# Antibody Fv variants against a DUF3006 domain-containing protein

The target is a DUF3006 domain-containing protein from Eubacteriales.

Target sequence: MNFTLHDDYIVIVTLPTDSKQIEMGIHQKNGSFATWEVADGNYQQTHYFSDRDSATEDLCSRTLDELRLKKQVQKKEQERGR

Starting Fv, numbered sequentially along each chain: VH: QVQLVQSGAEVKKPGSSVKVSCKASGGTLKYYTVSWVRQAPGQGLEYLGEVIVIFDFANYNKKFKGRVTITADKSTSTAYMELSSLRSEDTAVYYCARKAVFPDIGLPDEEYWGQGTMVTVSS VL: DVVMTQSPLSLPVTLGQPASISCRSSQSLVDNLGNTALNWFQQRPGQSPRRLIYKASNRDSGVPDRFSGSGSGTDFTLKISRVEAEDVGVYYCMQDVSIIDTFGQGTKLEIK

The predicted pose of the binder on its target:
């Protein structure tokens, strides 16, 4: 079984968007959680959590923000073309 | 009460392999890490590696570079450590230990050790 | 690798007297949550190791309160307030902040 690692975290969830991925990892030594963004191989905006539910909420919130931003941009493009 | 019961002592020749088992009774390995530590006669403790059982994900001490393979079978609650290309300096007692690594699951932070398995490598 | 250095390596103690064992790490043992990943183990003669202390100062279940751990960063101490006969054995510090666990050399506690 092959897992992606980042900074000693096992990546357990990856939610893609057009320009970046929002990921959640679990620390292989202490079982804590982290979320981050990955774009073009760059990792940024890491948040740390001691519990799964908080990390899951953050993962979902960040992904929804990206999707809402995409819809906002698409709506402006359609309005301009009309 | 959880007990870790290891397989019996082994006498091996240089260049061969040994596989030590570690079975949990009265509990499970699924939500735990099983680590392996050895102790040569009269010497201290040396970490070999571990497996995070639910992920089937193993980490190894790089000192052993591919000679160690650590696995687990969730269905039988048994972990295994295999050491290949044995040398006389691999003569040691090999211990398994079950460690709580996921505090969020609500399992007690308890650590149990097996009784040890003597592996003797001699020509 | 994180190097763990214990002192003394041999510790003869009179029954009922205190004992103190030092452990120093080559780097900070503080993890990303602010916890200190320093453990103390006891190995009685002929027995498997037993964890006494985790996260620098927390006693494991069933460990007598005469055992205490302290320290931070890179310098740590295990204290036994009143040594008893059953305390004879070898004591190890161990770090699990890094992927590879490392142990100190051990401190042999004997009754003199």
């Amino acid at each position: 079984m092959n897992f992606t690692l980042h900074d000693d975290y096992i990546v357990i969830v990856t939610l893609p968007t057009d320009s970046k991925q929002i990921e959640m990892g679990i620390h292989q030594k202490n079982g804590s959680f982290a979320t981050w963004e990955v774009a073009d191989g760059n990792y940024q905006q890491t948040h740390y959590f001691s519990d799964r539910d908080s990390a899951t909420e953050d993962l979902c919130s960040r992904t929804l923000d990206e999707l809402r931003l995409k819809k906002q941009v698409q709506k402006k493009e359609q309005e301009r073309g009309r | 009460q959880v007990q870790l019961v290891q397989s019996g002592a082994e006498v091996k020749k240089p260049g061969s392999s040994v596989k030590v088992s570690c079975k949990a009774s009265g509990g499970t390995l699924k939500y735990y890490t099983v680590s392996w530590v050895r102790q040569a006669p009269g010497q201290g403790l040396e970490y070999l590696g571990e497996v995070i059982v639910i992920f089937d994900f193993a980490n190894y001490n790089k000192k052993f570079k591919g000679r160690v393979t650590i696995t687990a079978d969730k269905s039988t609650s048994t972990a295994y450590m295999e050491l290949s290309s044995l040398r006389s300096e691999d003569t040691a007692v090999y211990y398994c230990a079950r460690k709580a690594v996921f505090p969020d699951i609500g399992l007690p932070d308890e650590e149990y050790w097996g009784q040890g398995t003597m592996v003797t490598v001699s020509s | 690798d994180v190097v763990m250095t214990q002192s003394p390596l041999s510790l003869p103690v009179t029954l009922g007297q205190p004992a103190s064992i030092s452990c120093r790490s080559s780097q900070s043992l503080v993890d990303n949550l602010g916890n200190t990943a320093l453990n103390w183990f006891q190995q009685r003669p002929g027995q498997s190791p037993r964890r006494l202390i985790y996260k620098a100062s927390n006693r494991d279940s069933g460990v007598p309160d005469r055992f205490s751990g302290s320290g931070s960063g890179t310098d740590f101490t295990l204290k036994i307030s009143r040594v008893e006969a059953e305390d004879v054995g070898v004591y190890y510090c161990m770090q699990d902040v890094s992927i590879i666990d490392t142990f100190g050399q051990g401190t042999k506690l004997e009754i003199k």

All structures and outcomes described here are computational predictions of the binding interface, not measurements.

Trial 1. Heavy-chain F55R brings a large predicted loss in complex formation relative to the starting baseline. Heavy-chain F55 rests on a hydrophobic patch formed by target F3, I12 and I26, whereas the arginine variant cannot be placed reliably. A charged side chain is probably a poor match for this nonpolar surface, and phenylalanine stays.

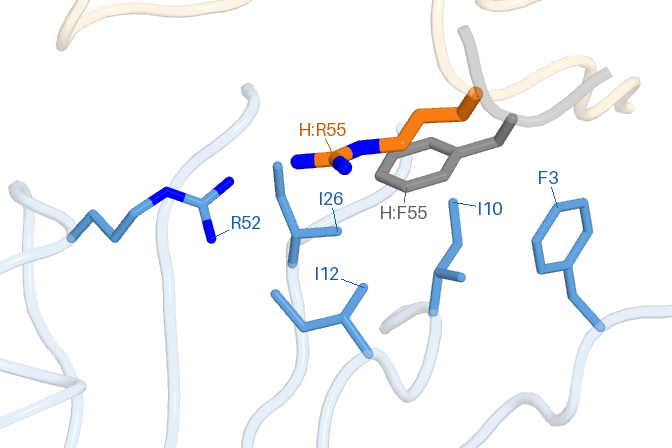
Heavy-chain F55R with target F3, I10, I12, I26 and R52, showing the old side chain in gray, the new one in orange and target residues in blue. Dashes in these pictures mark polar contacts in a single prediction; the text goes by what most predictions agree on, which may be fewer bonds.

Trial 2. The binder bearing light-chain S98E is predicted to perform like the baseline. Serine only grazes target K29, while glutamate puts a negative charge near target D8. Any repulsion appears to cost little at this peripheral position, and serine is kept.

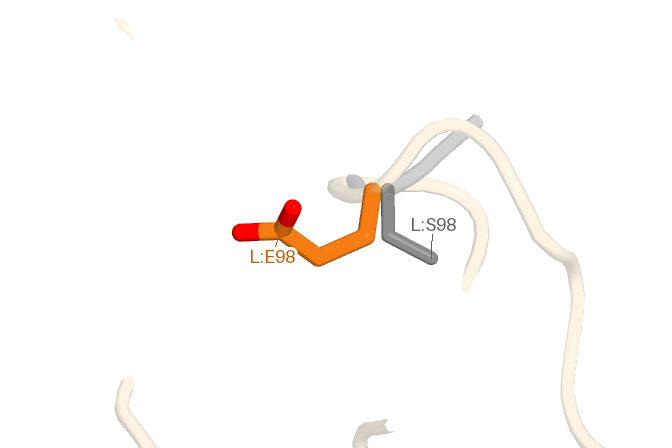
Light-chain S98E, with no target residue close enough to be drawn.

Trial 3. With light-chain D31K present, the binder's hold is expected to loosen greatly. Aspartate hydrogen-bonds to target N30, and the lysine variant has no dependable modelled pose. Lysine is longer, oppositely charged and unable to accept a hydrogen bond with its side chain, any of which could contribute. The baseline is unchanged.

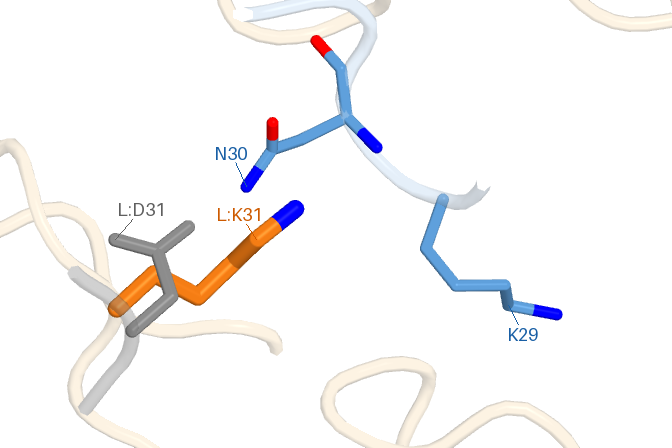
Light-chain D31K laid onto the baseline pose, with target K29 and N30.

Trial 4. Following light-chain D31H, the modelled complex stays about as stable as before. Histidine lies against target N30 instead of hydrogen-bonding to it. Light-chain N32 also loses its bond to that residue, while light-chain L33 gains contact with target Y48. The new packing may offset the lost bonds, so aspartate appears replaceable, although it is retained.

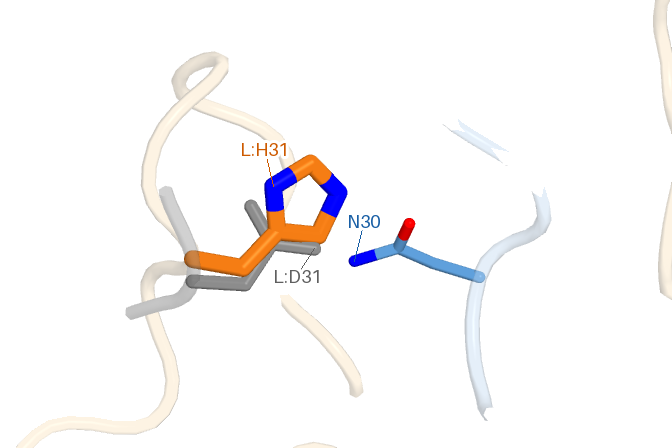
Light-chain D31H with target N30.

Trial 5. There is reason to expect that light-chain N32E/I99L makes binding stronger. Light-chain N32 hydrogen-bonds to target Y9 and N30; the longer glutamate bonds to target H27 and N30 and lies against Y48, despite approaching the like-charged D8. Light-chain L99 keeps isoleucine's packing against target D8, Q28 and K29 but lacks its backbone hydrogen bond to K29. Elsewhere, heavy-chain D104 gains contact with target F33, while the bonds from heavy-chain N59 to target Q28 and light-chain D31 to target N30 disappear. Neither substitution can be credited alone, and both enter the baseline.

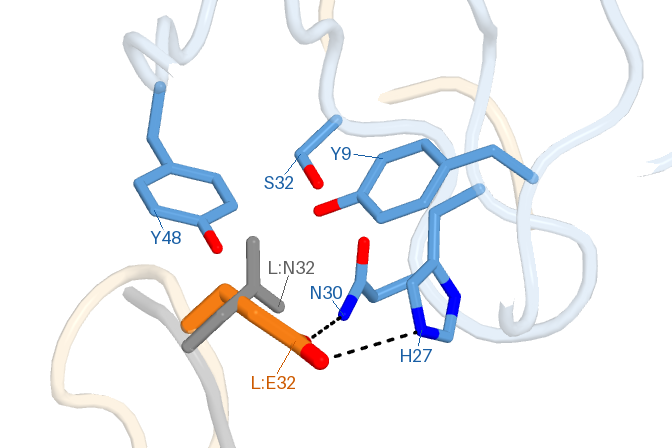
Light-chain N32E with target Y9, H27, N30, S32 and Y48.

Trial 6. The heavy-chain P103T variant is compared with the baseline, and its predicted binding is judged equivalent. Proline sits against target G31, whereas threonine makes no lasting contact. That packing seems to contribute little, and proline remains.

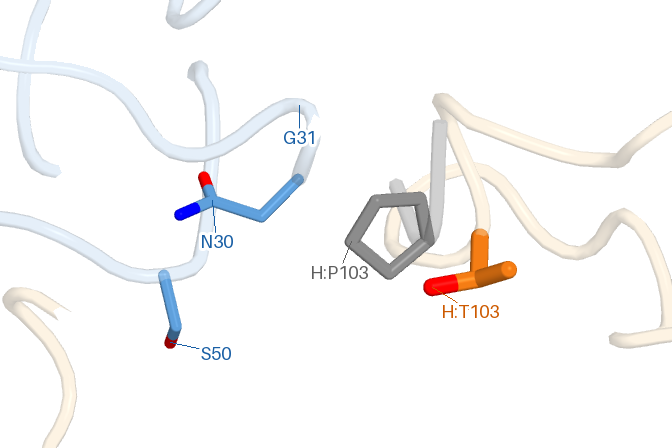
Heavy-chain P103T with target N30, G31 and S50.

Trial 7. For heavy-chain I52Y, the predicted consequence is a loss in complex formation. Both side chains contact target Q28, and tyrosine adds a hydrogen bond to its backbone, but heavy-chain D104 loses contact with target F33. The larger ring may shift the interface at a cost that the extra bond does not repay. Isoleucine stays.

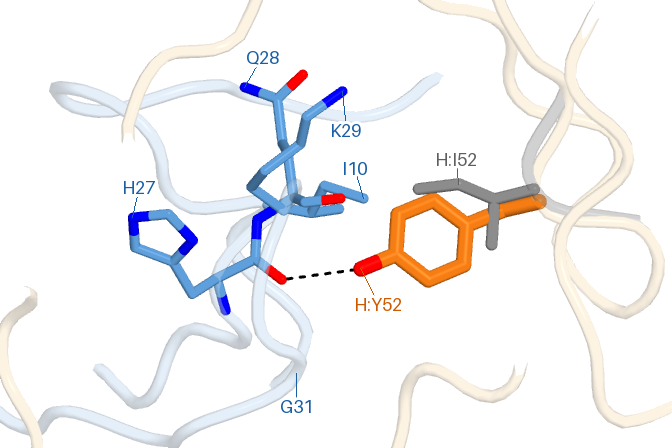
Heavy-chain I52Y with target I10, H27, Q28, K29 and G31.

Trial 8. The binder bearing heavy-chain P103Y/light-chain S98Y is predicted to underperform the baseline. Heavy-chain Y103 gives up proline's contact with target G31 and finds no stable replacement. Light-chain Y98, like serine, only brushes target K29. These contacts do not explain the decline, since threonine in trial 6 loses the same packing without penalty. Neither substitution is kept.

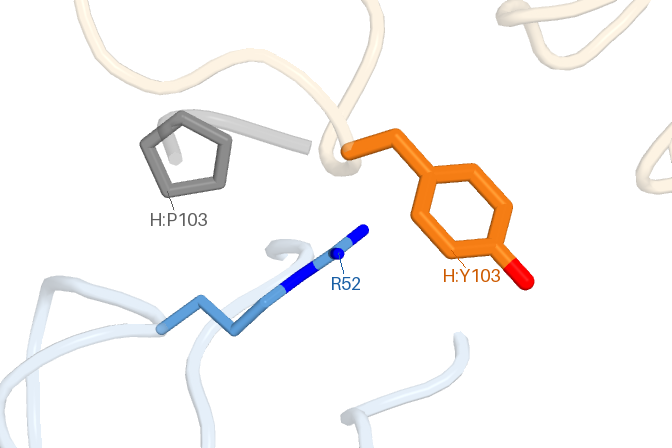
Heavy-chain P103Y with target R52, the baseline binder laid onto the variant's pose.

Trial 9. Owing to light-chain E32G, the modelled complex weakens. Glycine removes the hydrogen bonds to target H27 and N30 and the packing against Y48, leaving only marginal contact with N30. These losses apparently outweigh both the removal of a charge near target D8 and a new contact between light-chain L33 and target N30. Glutamate is retained.

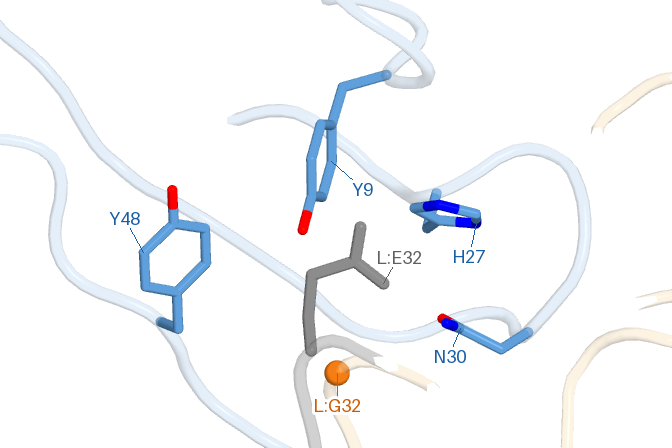
Light-chain E32G with target Y9, H27, N30 and Y48.

Trial 10. With heavy-chain N59Y/light-chain E32F present, the binder's hold is expected to loosen sharply. In the baseline, heavy-chain N59 lightly touches target Q28, and light-chain E32 bonds to target H27 and N30. The variant cannot be positioned with confidence. Phenylalanine cannot supply glutamate's hydrogen bonds, and either ring might crowd the interface, but their effects cannot be separated. The baseline stands.

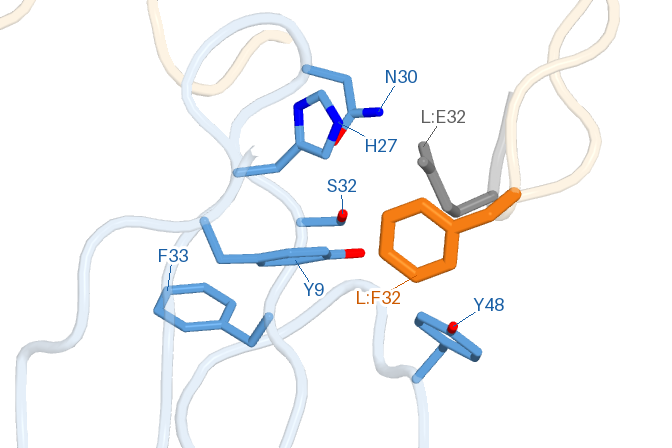
Light-chain E32F laid onto the baseline pose, with target Y9, H27, N30, S32, F33 and Y48.

Trial 11. There is reason to expect that light-chain L33I makes binding stronger. Leucine and isoleucine both rest against target S32 and S50, so the contacts alone do not explain the gain. Branching closer to the backbone may fit this surface better. The substitution joins the baseline.

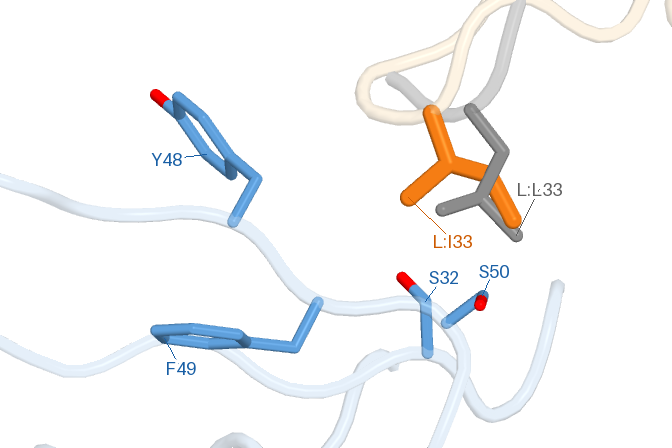
Light-chain L33I with target S32, Y48, F49 and S50.

Trial 12. The heavy-chain F57V variant is compared with the baseline, and its predicted binding is judged better. Valine keeps phenylalanine's hydrophobic contacts with target L5 and I10 but no longer reaches Q28. Heavy-chain D104 also loses its hydrogen bond to the backbone of target R52. A compact side chain may settle more easily here, although no new contact accounts for the improvement. Valine is carried forward.

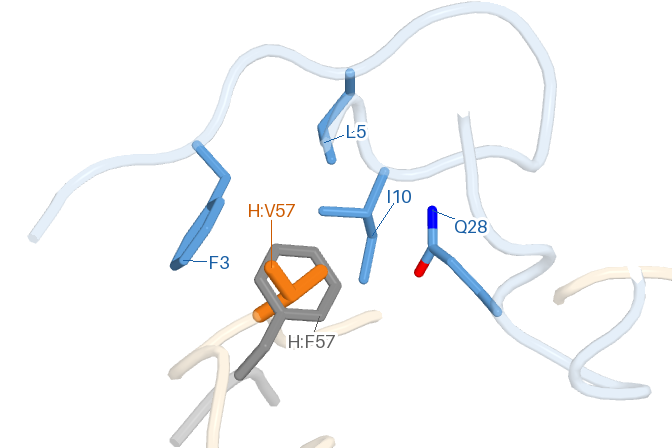
Heavy-chain F57V with target F3, L5, I10 and Q28.

Trial 13. Light-chain L99G brings a predicted loss in complex formation. Leucine's packing against target D8, Q28 and K29 gives way to backbone hydrogen bonds with D8 and K29. Heavy-chain E50 and V57 lose packing against target K29 and I10, respectively, while light-chain E32 no longer lies near target D8. Side-chain bulk seems to matter more here than the added bonds or reduced repulsion, and leucine stays.

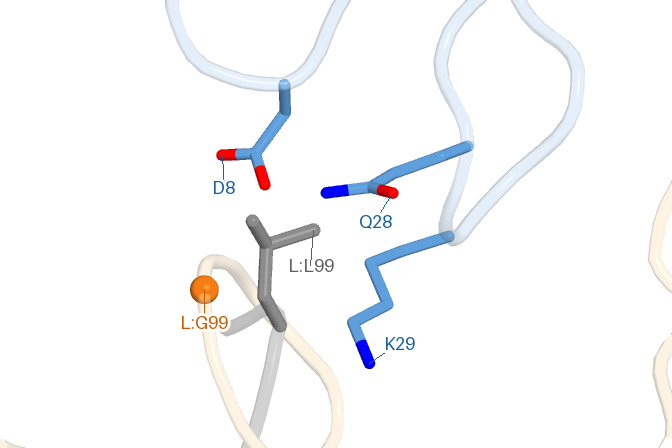
Light-chain L99G with target D8, Q28 and K29.

Trial 14. The binder bearing heavy-chain I54F is predicted to perform like the baseline. Neither side chain touches the target consistently, which probably leaves the added aromatic surface unused. Isoleucine is kept.

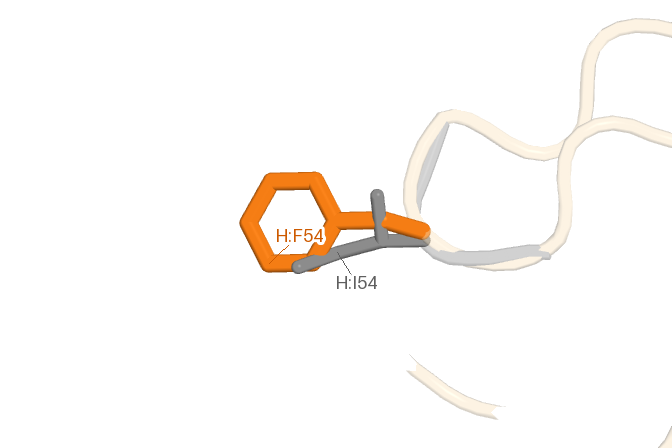
Heavy-chain I54F, with no target residue close enough to be drawn.

Trial 15. With heavy-chain E50Y/D104E present, the binder's hold is expected to stay about the same. Heavy-chain Y50 preserves packing against target K29 but trades the salt bridge for a hydrogen bond to target Q28. Heavy-chain E104 still contacts target F33 and replaces the salt bridge to target R52 with packing and a bond to its backbone. Light-chain L99 gains a backbone hydrogen bond to target K29. Together, these contacts may compensate for the lost charge pairs. Neither substitution is adopted.

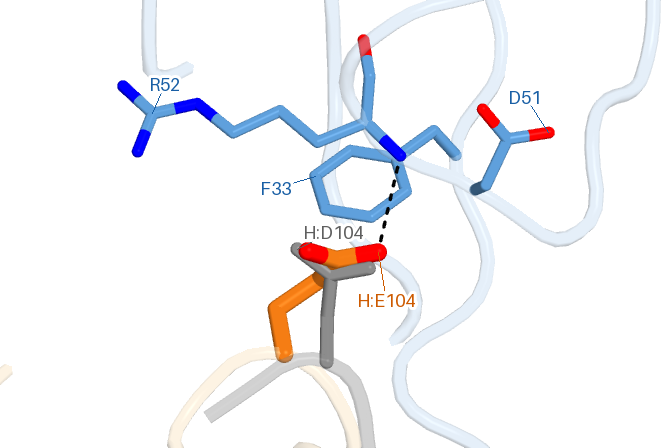
Heavy-chain D104E with target F33, D51 and R52.

The best design in the series carries heavy-chain F57V and light-chain N32E/L33I/I99L. Its predicted binding is far better than that of the starting Fv, and its interface is modelled with confidence.

Final Fv: VH: QVQLVQSGAEVKKPGSSVKVSCKASGGTLKYYTVSWVRQAPGQGLEYLGEVIVIFDVANYNKKFKGRVTITADKSTSTAYMELSSLRSEDTAVYYCARKAVFPDIGLPDEEYWGQGTMVTVSS VL: DVVMTQSPLSLPVTLGQPASISCRSSQSLVDEIGNTALNWFQQRPGQSPRRLIYKASNRDSGVPDRFSGSGSGTDFTLKISRVEAEDVGVYYCMQDVSLIDTFGQGTKLEIK

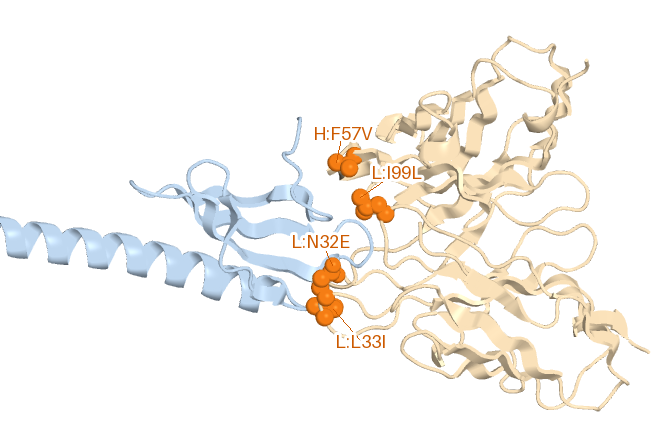
The final complex, with the target in pale blue, the binder in pale orange and side chains that differ from the start as orange spheres.

The predictions favor a binder that covers the target's hydrophobic patch with nonpolar side chains and meets the target's Q28–G31 segment with both polar bonds and packing. On the patch, aromatic heavy-chain F55 covers target F3, I10, I12 and I26, compact heavy-chain V57 meets target L5 and I10, and heavy-chain F102 contacts target I26 and G31. Branched aliphatic residues are favored at heavy-chain 52 and light-chain 99, beside target Q28, and isoleucine is preferred to leucine at light-chain 33.

Among the polar contacts, acidic heavy-chain E50 and light-chain D101 pair with target K29, and heavy-chain D104 pairs with target R52, although the two heavy-chain salt bridges can be exchanged together for other contacts. Light-chain D31 and E32 hydrogen-bond to target N30, with the glutamate also reaching target H27; histidine is tolerated in place of the aspartate. Heavy-chain N59 bonds to target Q28, and the backbone of heavy-chain V101 bonds to that of target G31.

The predictions disfavor arginine at heavy-chain 55, lysine at light-chain 31, tyrosine at heavy-chain 52 and glycine at light-chain 32 or 99. They also disfavor the paired aromatic substitutions heavy-chain N59Y/light-chain E32F and heavy-chain P103Y/light-chain S98Y.